Side-chain changes in a minibinder against a DUF6292 domain-containing protein

Target, from Pseudonocardiaceae: MELEQHEPTARGLRRYVRLVREAMGLSGDSSCVQLEPPVNAYLALEGRLSSFPALDVALTWDEENGWALAVEARCCDELLVLSYLDTDVLPPPRSVALFATSMLEGHVSRHPDPPRFRTAGSPDELPRLLAGYA

Starting minibinder, 91 residues: SARERVERQAEGLRPETRAKFLESLDRAPDLTPHETLILLAAAYMADDDAEQGRRYLEEARPQMSPDIYEYVRESIERRIAELERERRRRQ

In silico complex, binder last:
Amino acid sequence: MELEQHEPTARGLRRYVRLVREAMGLSGDSSCVQLEPPVNAYLALEGRLSSFPALDVALTWDEENGWALAVEARCCDELLVLSYLDTDVLPPPRSVALFATSMLEGHVSRHPDPPRFRTAGSPDELPRLLAGYA
Amino acid sequence: SARERVERQAEGLRPETRAKFLESLDRAPDLTPHETLILLAAAYMADDDAEQGRRYLEEARPQMSPDIYEYVRESIERRIAELERERRRRQ
Repeated sequence: MELEQHEPTARGLRRYVRLVREAMGLSGDSSCVQLEPPVNAYLALEGRLSSFPALDVALTWDEENGWALAVEARCCDELLVLSYLDTDVLPPPRSVALFATSMLEGHVSRHPDPPRFRTAGSPDELPRLLAGYA
Repeated sequence: SARERVERQAEGLRPETRAKFLESLDRAPDLTPHETLILLAAAYMADDDAEQGRRYLEEARPQMSPDIYEYVRESIERRIAELERERRRRQ
């Protein structure tokens, strides 16, 4: 999607990410939204995975693949994606929070490839669904 | 020492990547050995050294559950494939 800061779809995305952040009980400085295609978002989590107790954990979202849980390799600005939430590109915020909490509790899901729900330029319903969160 | 071994393992990194990697070790003194190896593998992948990246991932493997290993391996292999596609496009 090609978005400008004040469009309903962009406002909707910022609010959607805020609702996910709030469902996780996280502060307002834990999230970031990027409007450059592919449109994406990032949410720093406070929990840790037992296999990586010293590595920061994050949720990421992008308009092509939806949500993923990752650990951060800050040494090289890389995210190591461990699992995708492969049900929907735009699940309810509570569903995203349950996915993240389940992973943090050690309930490892299957190893799906990136779901590839859509291509960033595709004419589909995502912009309208995001605008509904505005 | 363990730190000296890790510093030798990092000698193949480009200077900027090596400095960031060593800074990460200093900022996270509680890193487990397998976490250190995963960071090292990621650093080598960022330097476009897929062979060394895979080597250090495999060294970390015995200290991870099979499910976590597969997630990390898939992430590393996706990144390597992306770098190879980018190289081909520039030619």

The site comprised the target's loop from Ser51 to Leu55, the strands and turn from Ala73 to Leu82, and the loop from Val108 to Pro114. The binder met it mainly with helices 2, 3 and 5. Every structure and binding effect described here came from computation, not experiment. Each variant was built on the best design so far, called the baseline, and compared with it.

When introduced into binder helix 3, Leu39Ala was predicted to impair binding. The leucine had rested against target Leu55, Ala73 and Cys75. The variant could not be placed reliably on the target, but alanine was probably too small to fill that hydrophobic patch. Leu39 stayed.

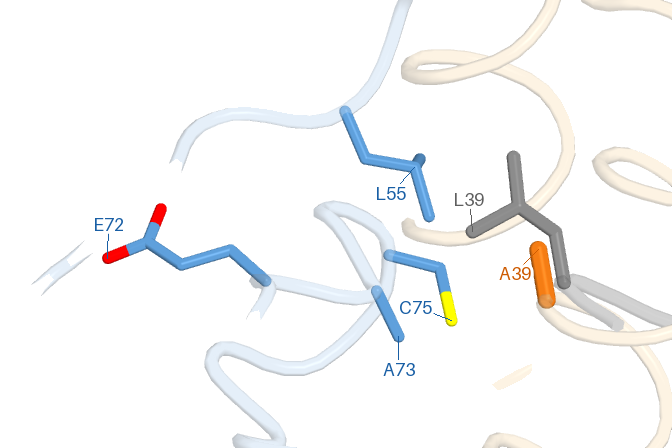
Leu39Ala, with the old side chain in gray, the new one in orange, and target Leu55, Glu72, Ala73 and Cys75 in blue. These views use one predicted model apiece and draw its polar contacts as dashes; only those that persist from model to model count as bonds in the text.

As a result of Val72Asp in helix 5, much predicted affinity was lost. The valine had touched the ring of target Phe52. No dependable structure emerged, though burying a carboxylate against an aromatic ring would likely be costly. The change was dropped.

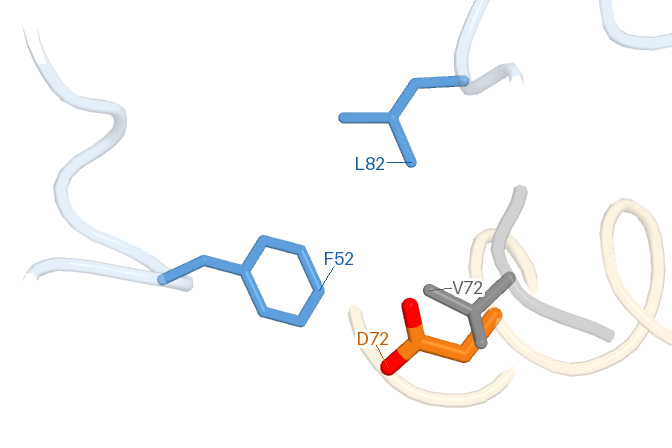
Val72Asp beside target Phe52 and Leu82.

With Arg78Val, also in helix 5, binding was expected to decrease relative to the baseline. The arginine had lain against target Pro114. The new arrangement was uncertain, but a short, branched valine may have lacked the reach, and Arg78 was retained.

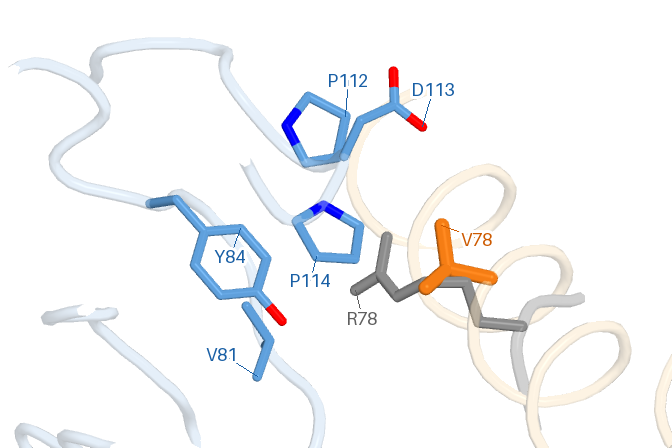
Arg78Val with target Val81, Tyr84 and Pro112 to Pro114.

The computed outcome for Ala43Arg in helix 3 was a loss. The alanine had only grazed target Cys75 and Cys76. Arginine may have crowded that turn, although there was no trustworthy model to confirm it. The baseline stood.

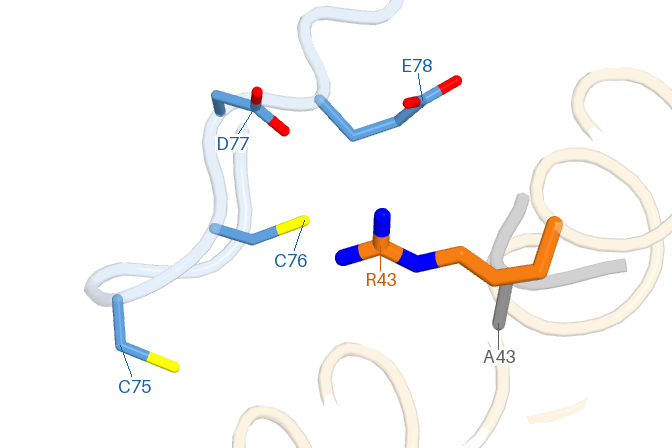
Ala43Arg near target Cys75 to Glu78.

In the calculations, Asp67Asn/Ile68Leu in helix 5 appeared to compromise binding severely. Binder Asp67 had made no consistent contact, while Ile68 had sat against target Ser51 and Phe52. An altered fit there was one possible cause, but the variant's position was unresolved and the changes were not tested separately. Neither was kept.

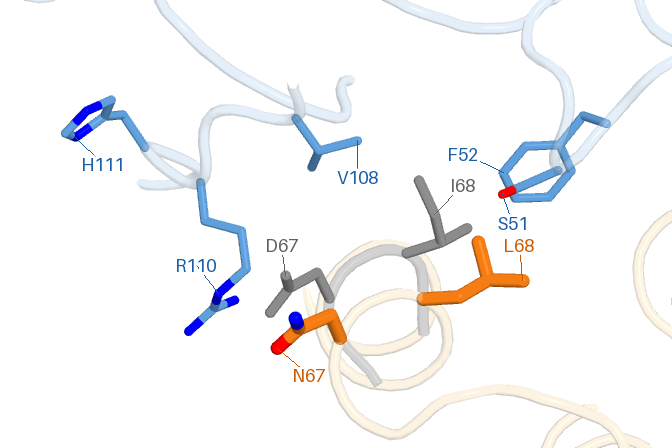
Asp67Asn/Ile68Leu with target Ser51, Phe52, Val108, Arg110 and His111.

With Glu74Arg in place in helix 5, the binder was predicted to bind far better. The glutamate had just brushed target His111 and Pro112, whereas the arginine lay against Pro112 and formed a salt bridge with Asp113. Replacing a negative charge with a positive one near that aspartate was the likely reason. This variant became the baseline.

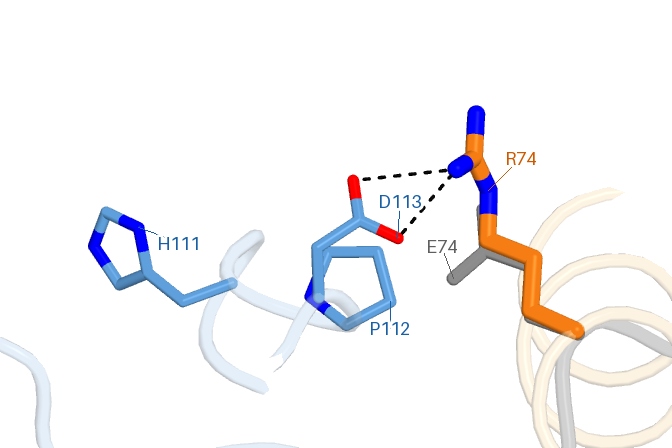
Glu74Arg beside target His111, Pro112 and Asp113.

Introducing Asp30Asn/Ala46Gly impaired modelled binding, and the pair was set aside. Binder loop residue 30 skimmed target Ala54 before and after. In helix 3, glycine gave up the alanine's contact with target Cys76, and binder His34 came away from target Phe52. Glycine's missing methyl group and greater flexibility could explain this, though its effect was not isolated.

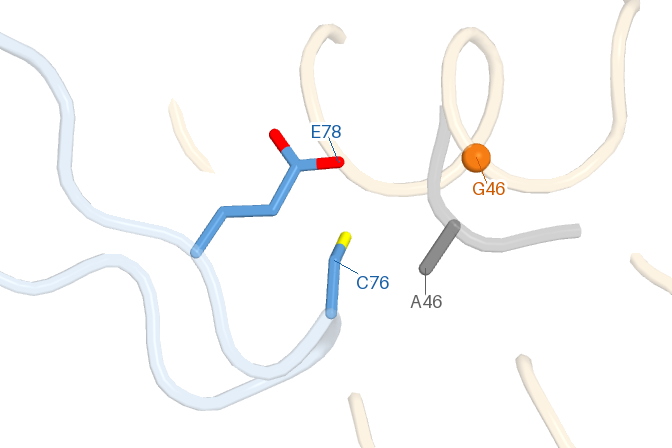
Ala46Gly with target Cys76 and Glu78.

As a result of Glu35Phe/Ala46Leu, both in helix 3, predicted affinity fell sharply. Binder Glu35 had run along target Phe52 to Leu55, hydrogen bonding to the backbone of Ala54 and Leu55, while Ala46 had met target Cys76. Phenylalanine cannot make those bonds and leucine may have been too bulky, but without a reliable complex either explanation remained a guess. Both changes were discarded.

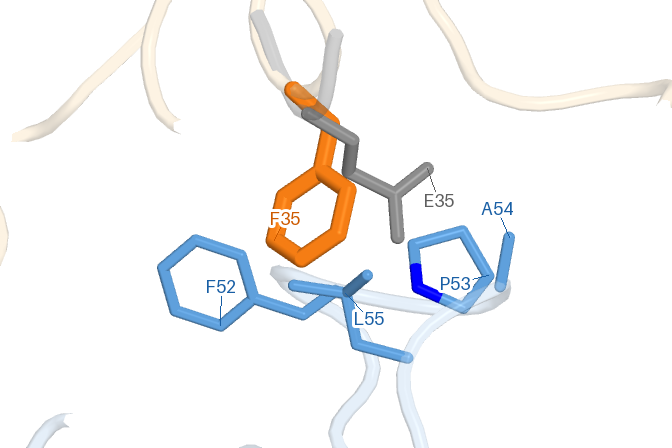
Glu35Phe laid onto the earlier design's pose, beside target Phe52 to Leu55.

With Ala28Glu/Tyr71Ala, binding was expected to increase greatly over the baseline. Binder loop residue 28, previously without a stable partner, now reached target Ala54. In helix 5, Tyr71 had touched target Leu82, Val108 and Pro112 and hydrogen bonded to the Ser109 backbone, and alanine kept only Leu82. Elsewhere, binder Met45, Asp67 and Ile68 gained contacts with target Glu78, Arg110 and Val108, respectively. Removing the large ring may have let its neighbors settle closer, but neither change could be credited alone. Both entered the baseline.

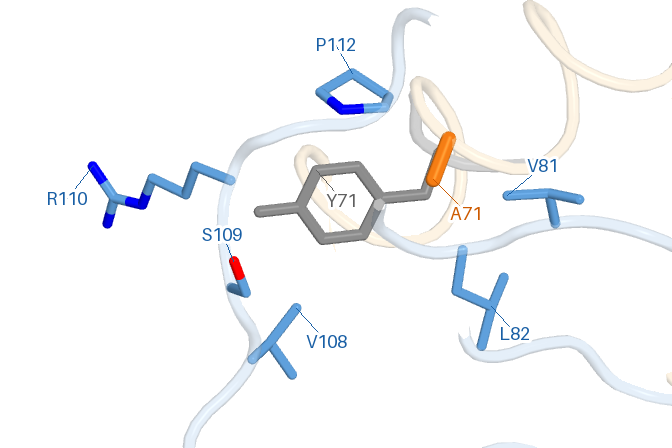
Tyr71Ala with target Leu82, Val108, Ser109, Arg110 and Pro112.

Against that baseline, the computed outcome for Arg78Ala was a large loss. By now the arginine hydrogen bonded to the backbone of target Pro112, formed a salt bridge with Asp113 and leaned on Pro114. Alanine did none of this, and binder Met45 also left target Glu78. As with valine, the length and charged tip seemed to be missed, so Arg78 remained.

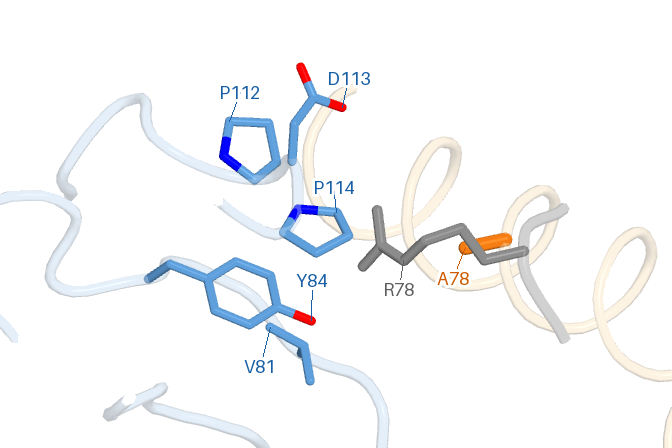
Arg78Ala with target Val81, Tyr84 and Pro112 to Pro114.

Glu35Pro appeared to compromise predicted binding heavily and was rejected. Proline kept only the contact with target Pro53, losing the glutamate's hydrogen bonds to the loop backbone. Binder Phe21, Leu31 and His34 also lost their respective interactions with target Cys75, Ala54 and Ser51, suggesting that Glu35 helped seat this whole side of the binder.

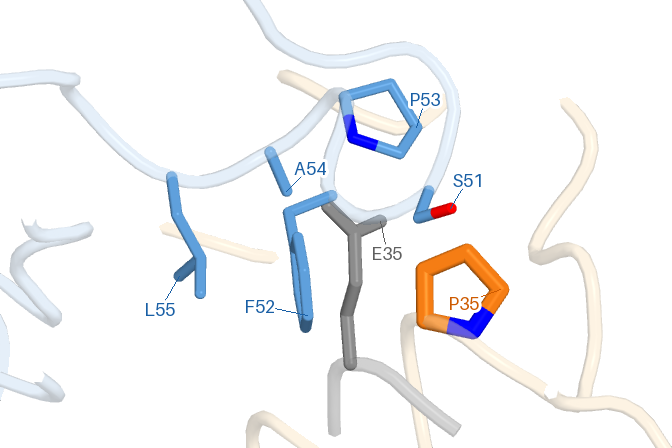
Glu35Pro beside target Ser51 to Leu55.

With Ser24Glu/Arg74His in place, the binder was modelled as binding about the same. Residue 24 in helix 2 touched target Cys75 either way. Histidine still lay against target Pro112 and Asp113, with a hydrogen bond to Asp113 replacing the salt bridge. A polar partner for the aspartate may therefore have sufficed, unless the changes offset each other. The baseline was unchanged.

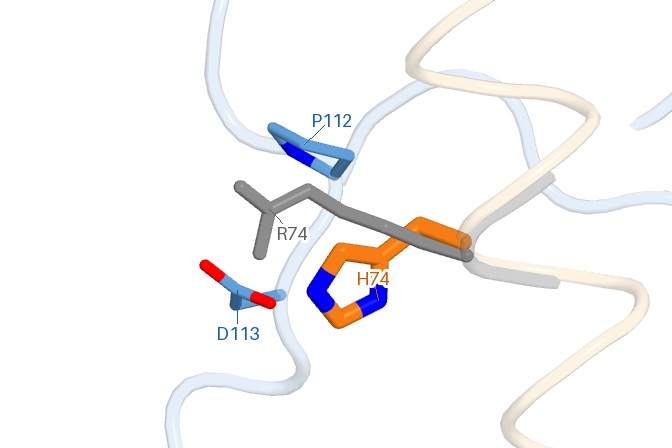
Arg74His with target Pro112 and Asp113.

When introduced into the binder, Glu35Asp was predicted to impair binding severely. Aspartate touched only target Pro53 and made no backbone hydrogen bonds, while binder His34 lost its hold on target Ser51 and Phe52. A new salt bridge from binder Glu28 to the target's own Arg74 did not compensate. The same charge on a side chain one methylene shorter apparently could not reach, and Glu35 stayed.

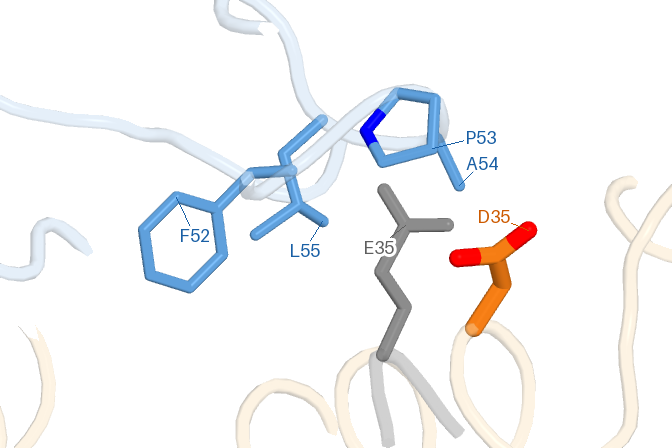
Glu35Asp beside target Phe52 to Leu55.

Met45Gln/Arg78Lys cost a great deal of computed affinity. In helix 3, glutamine lost the methionine's contact with target Glu78. Lysine kept the salt bridge to target Asp113 and the contact with Pro114, but not the hydrogen bond to the Pro112 backbone. Binder Ile38 gained target Phe52, while His34, Leu39 and Ala46 parted from target Phe52, Leu55 and Cys76, respectively. Charge alone may not have been enough at position 78, although Met45Gln could also have been responsible. Neither went forward.

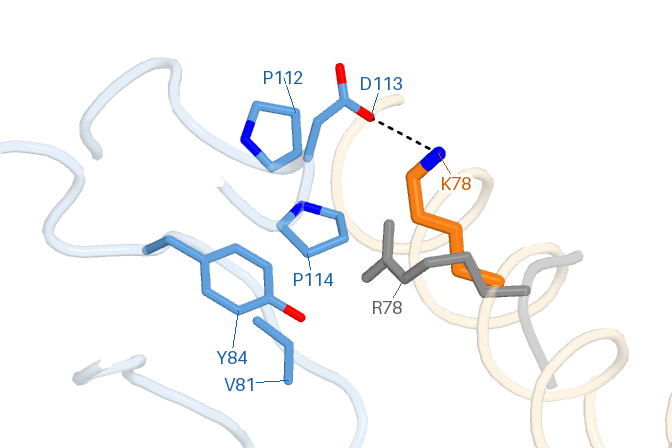
Arg78Lys with target Val81, Tyr84 and Pro112 to Pro114.

With Leu31Val, in the loop before helix 3, binding was expected to increase. Both side chains rested on target Ala54, and the contact gained was a distant one, between binder Ile76 and target Leu80. The smaller residue perhaps allowed the binder to shift, but the local contacts did not explain the result. Val31 joined the baseline.

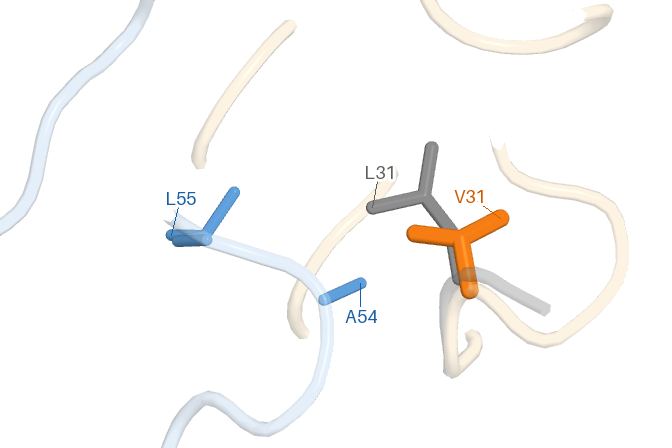
Leu31Val beside target Ala54 and Leu55.

The predicted outcome for Val31Ile/Ala42Asp was a large loss. Isoleucine preserved the contact with target Ala54. In helix 3, Ala42 had sat at the fringe of target Ala73, Cys76 and Glu78, and aspartate now pressed on Ala73. Binder Phe21 and Leu39 left target Cys75, and binder Ile38 replaced His34 against target Phe52. An acid next to target Glu78 was the likelier culprit, though it was not tested alone. The pair was dropped.

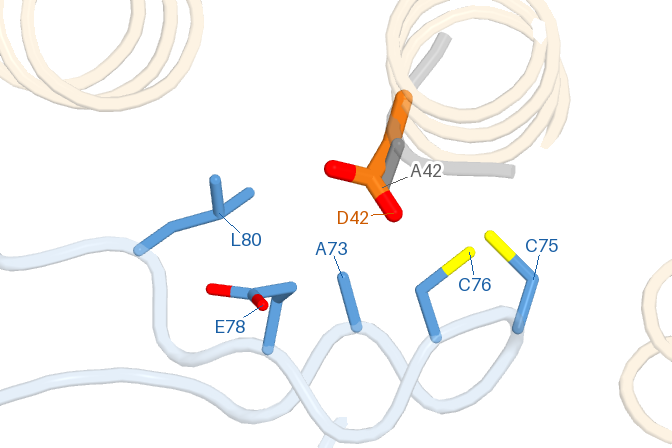
Ala42Asp with target Ala73, Cys75, Cys76, Glu78 and Leu80.

In the model, Arg74Pro appeared to weaken binding. Proline still met target Pro112 but no longer engaged Asp113, and it may also have strained helix 5. Other contacts were reshuffled: binder Glu28 gained a salt bridge with target Arg48, for example, while binder Leu39, Met45 and Ile68 lost target Cys75, Glu78 and Val108, respectively. The arginine was kept.

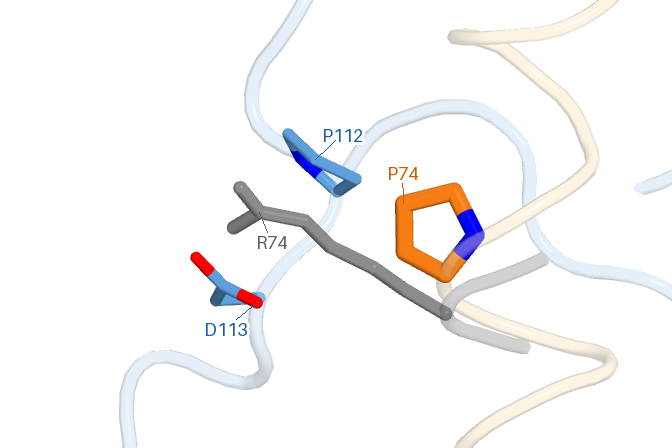
Arg74Pro with target Pro112 and Asp113.

With Asp67Glu/Ser75Gln in helix 5, the binder was predicted to bind far worse. Glutamate still touched target Arg110 but lacked the aspartate's salt bridge. Glutamine still touched target Leu80 and Val81 but lacked the serine's hydrogen bond to the Val81 backbone. Binder Lys20, His34 and Met45 also lost packing, while Ile38 gained some. The longer side chains may have overshot their polar partners, though their shares of the loss were unknown. Neither was adopted.

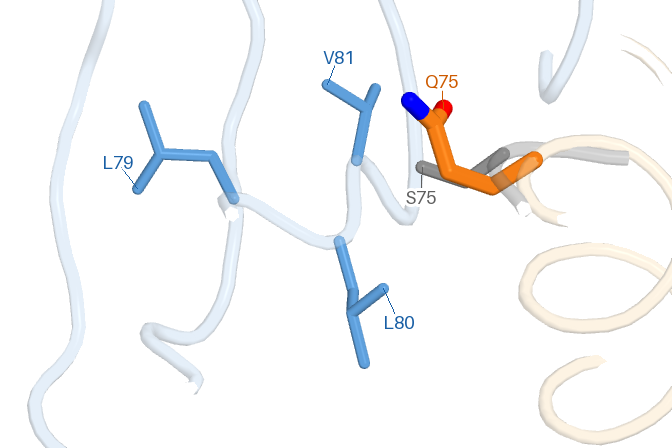
Ser75Gln beside target Leu79, Leu80 and Val81.

The best design overall carried Ala28Glu/Leu31Val/Tyr71Ala/Glu74Arg. It ranked far above the start in predicted binding, and its interface was modelled with confidence.

Its sequence: SARERVERQAEGLRPETRAKFLESLDREPDVTPHETLILLAAAYMADDDAEQGRRYLEEARPQMSPDIYEAVRRSIERRIAELERERRRRQ

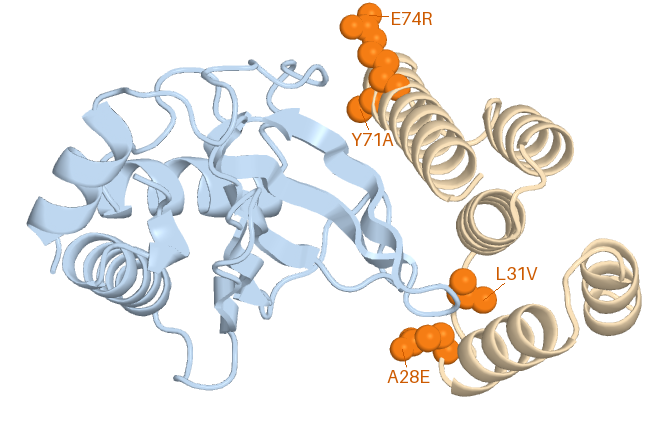
The final complex, with the target in pale blue, the binder in pale orange and the side chains that differ from the start as orange spheres.

At the target's Phe52 loop, the predictions favored a glutamate at binder position 35, long enough to hydrogen bond to the backbone. Around it they favored hydrophobic packing, with binder Val31 on target Ala54, Leu39 on target Leu55, Ala73 and Cys75, and Ile68 and Val72 on target Phe52. At target Pro112 to Pro114, they favored arginine at binder position 78 and a partner for the target's Asp113 at position 74, either arginine or possibly histidine.

On less direct evidence from paired changes, they also favored short polar residues at binder positions 67 and 75, facing target Arg110 and the Val81 backbone, along with Met45, alanine at 42 and 46, and Ala71 together with Glu28. The things to avoid were a shorter side chain at 35, 39 or 78, proline at 35 or 74, arginine at 43, and an acid at 72, 74 or probably 42.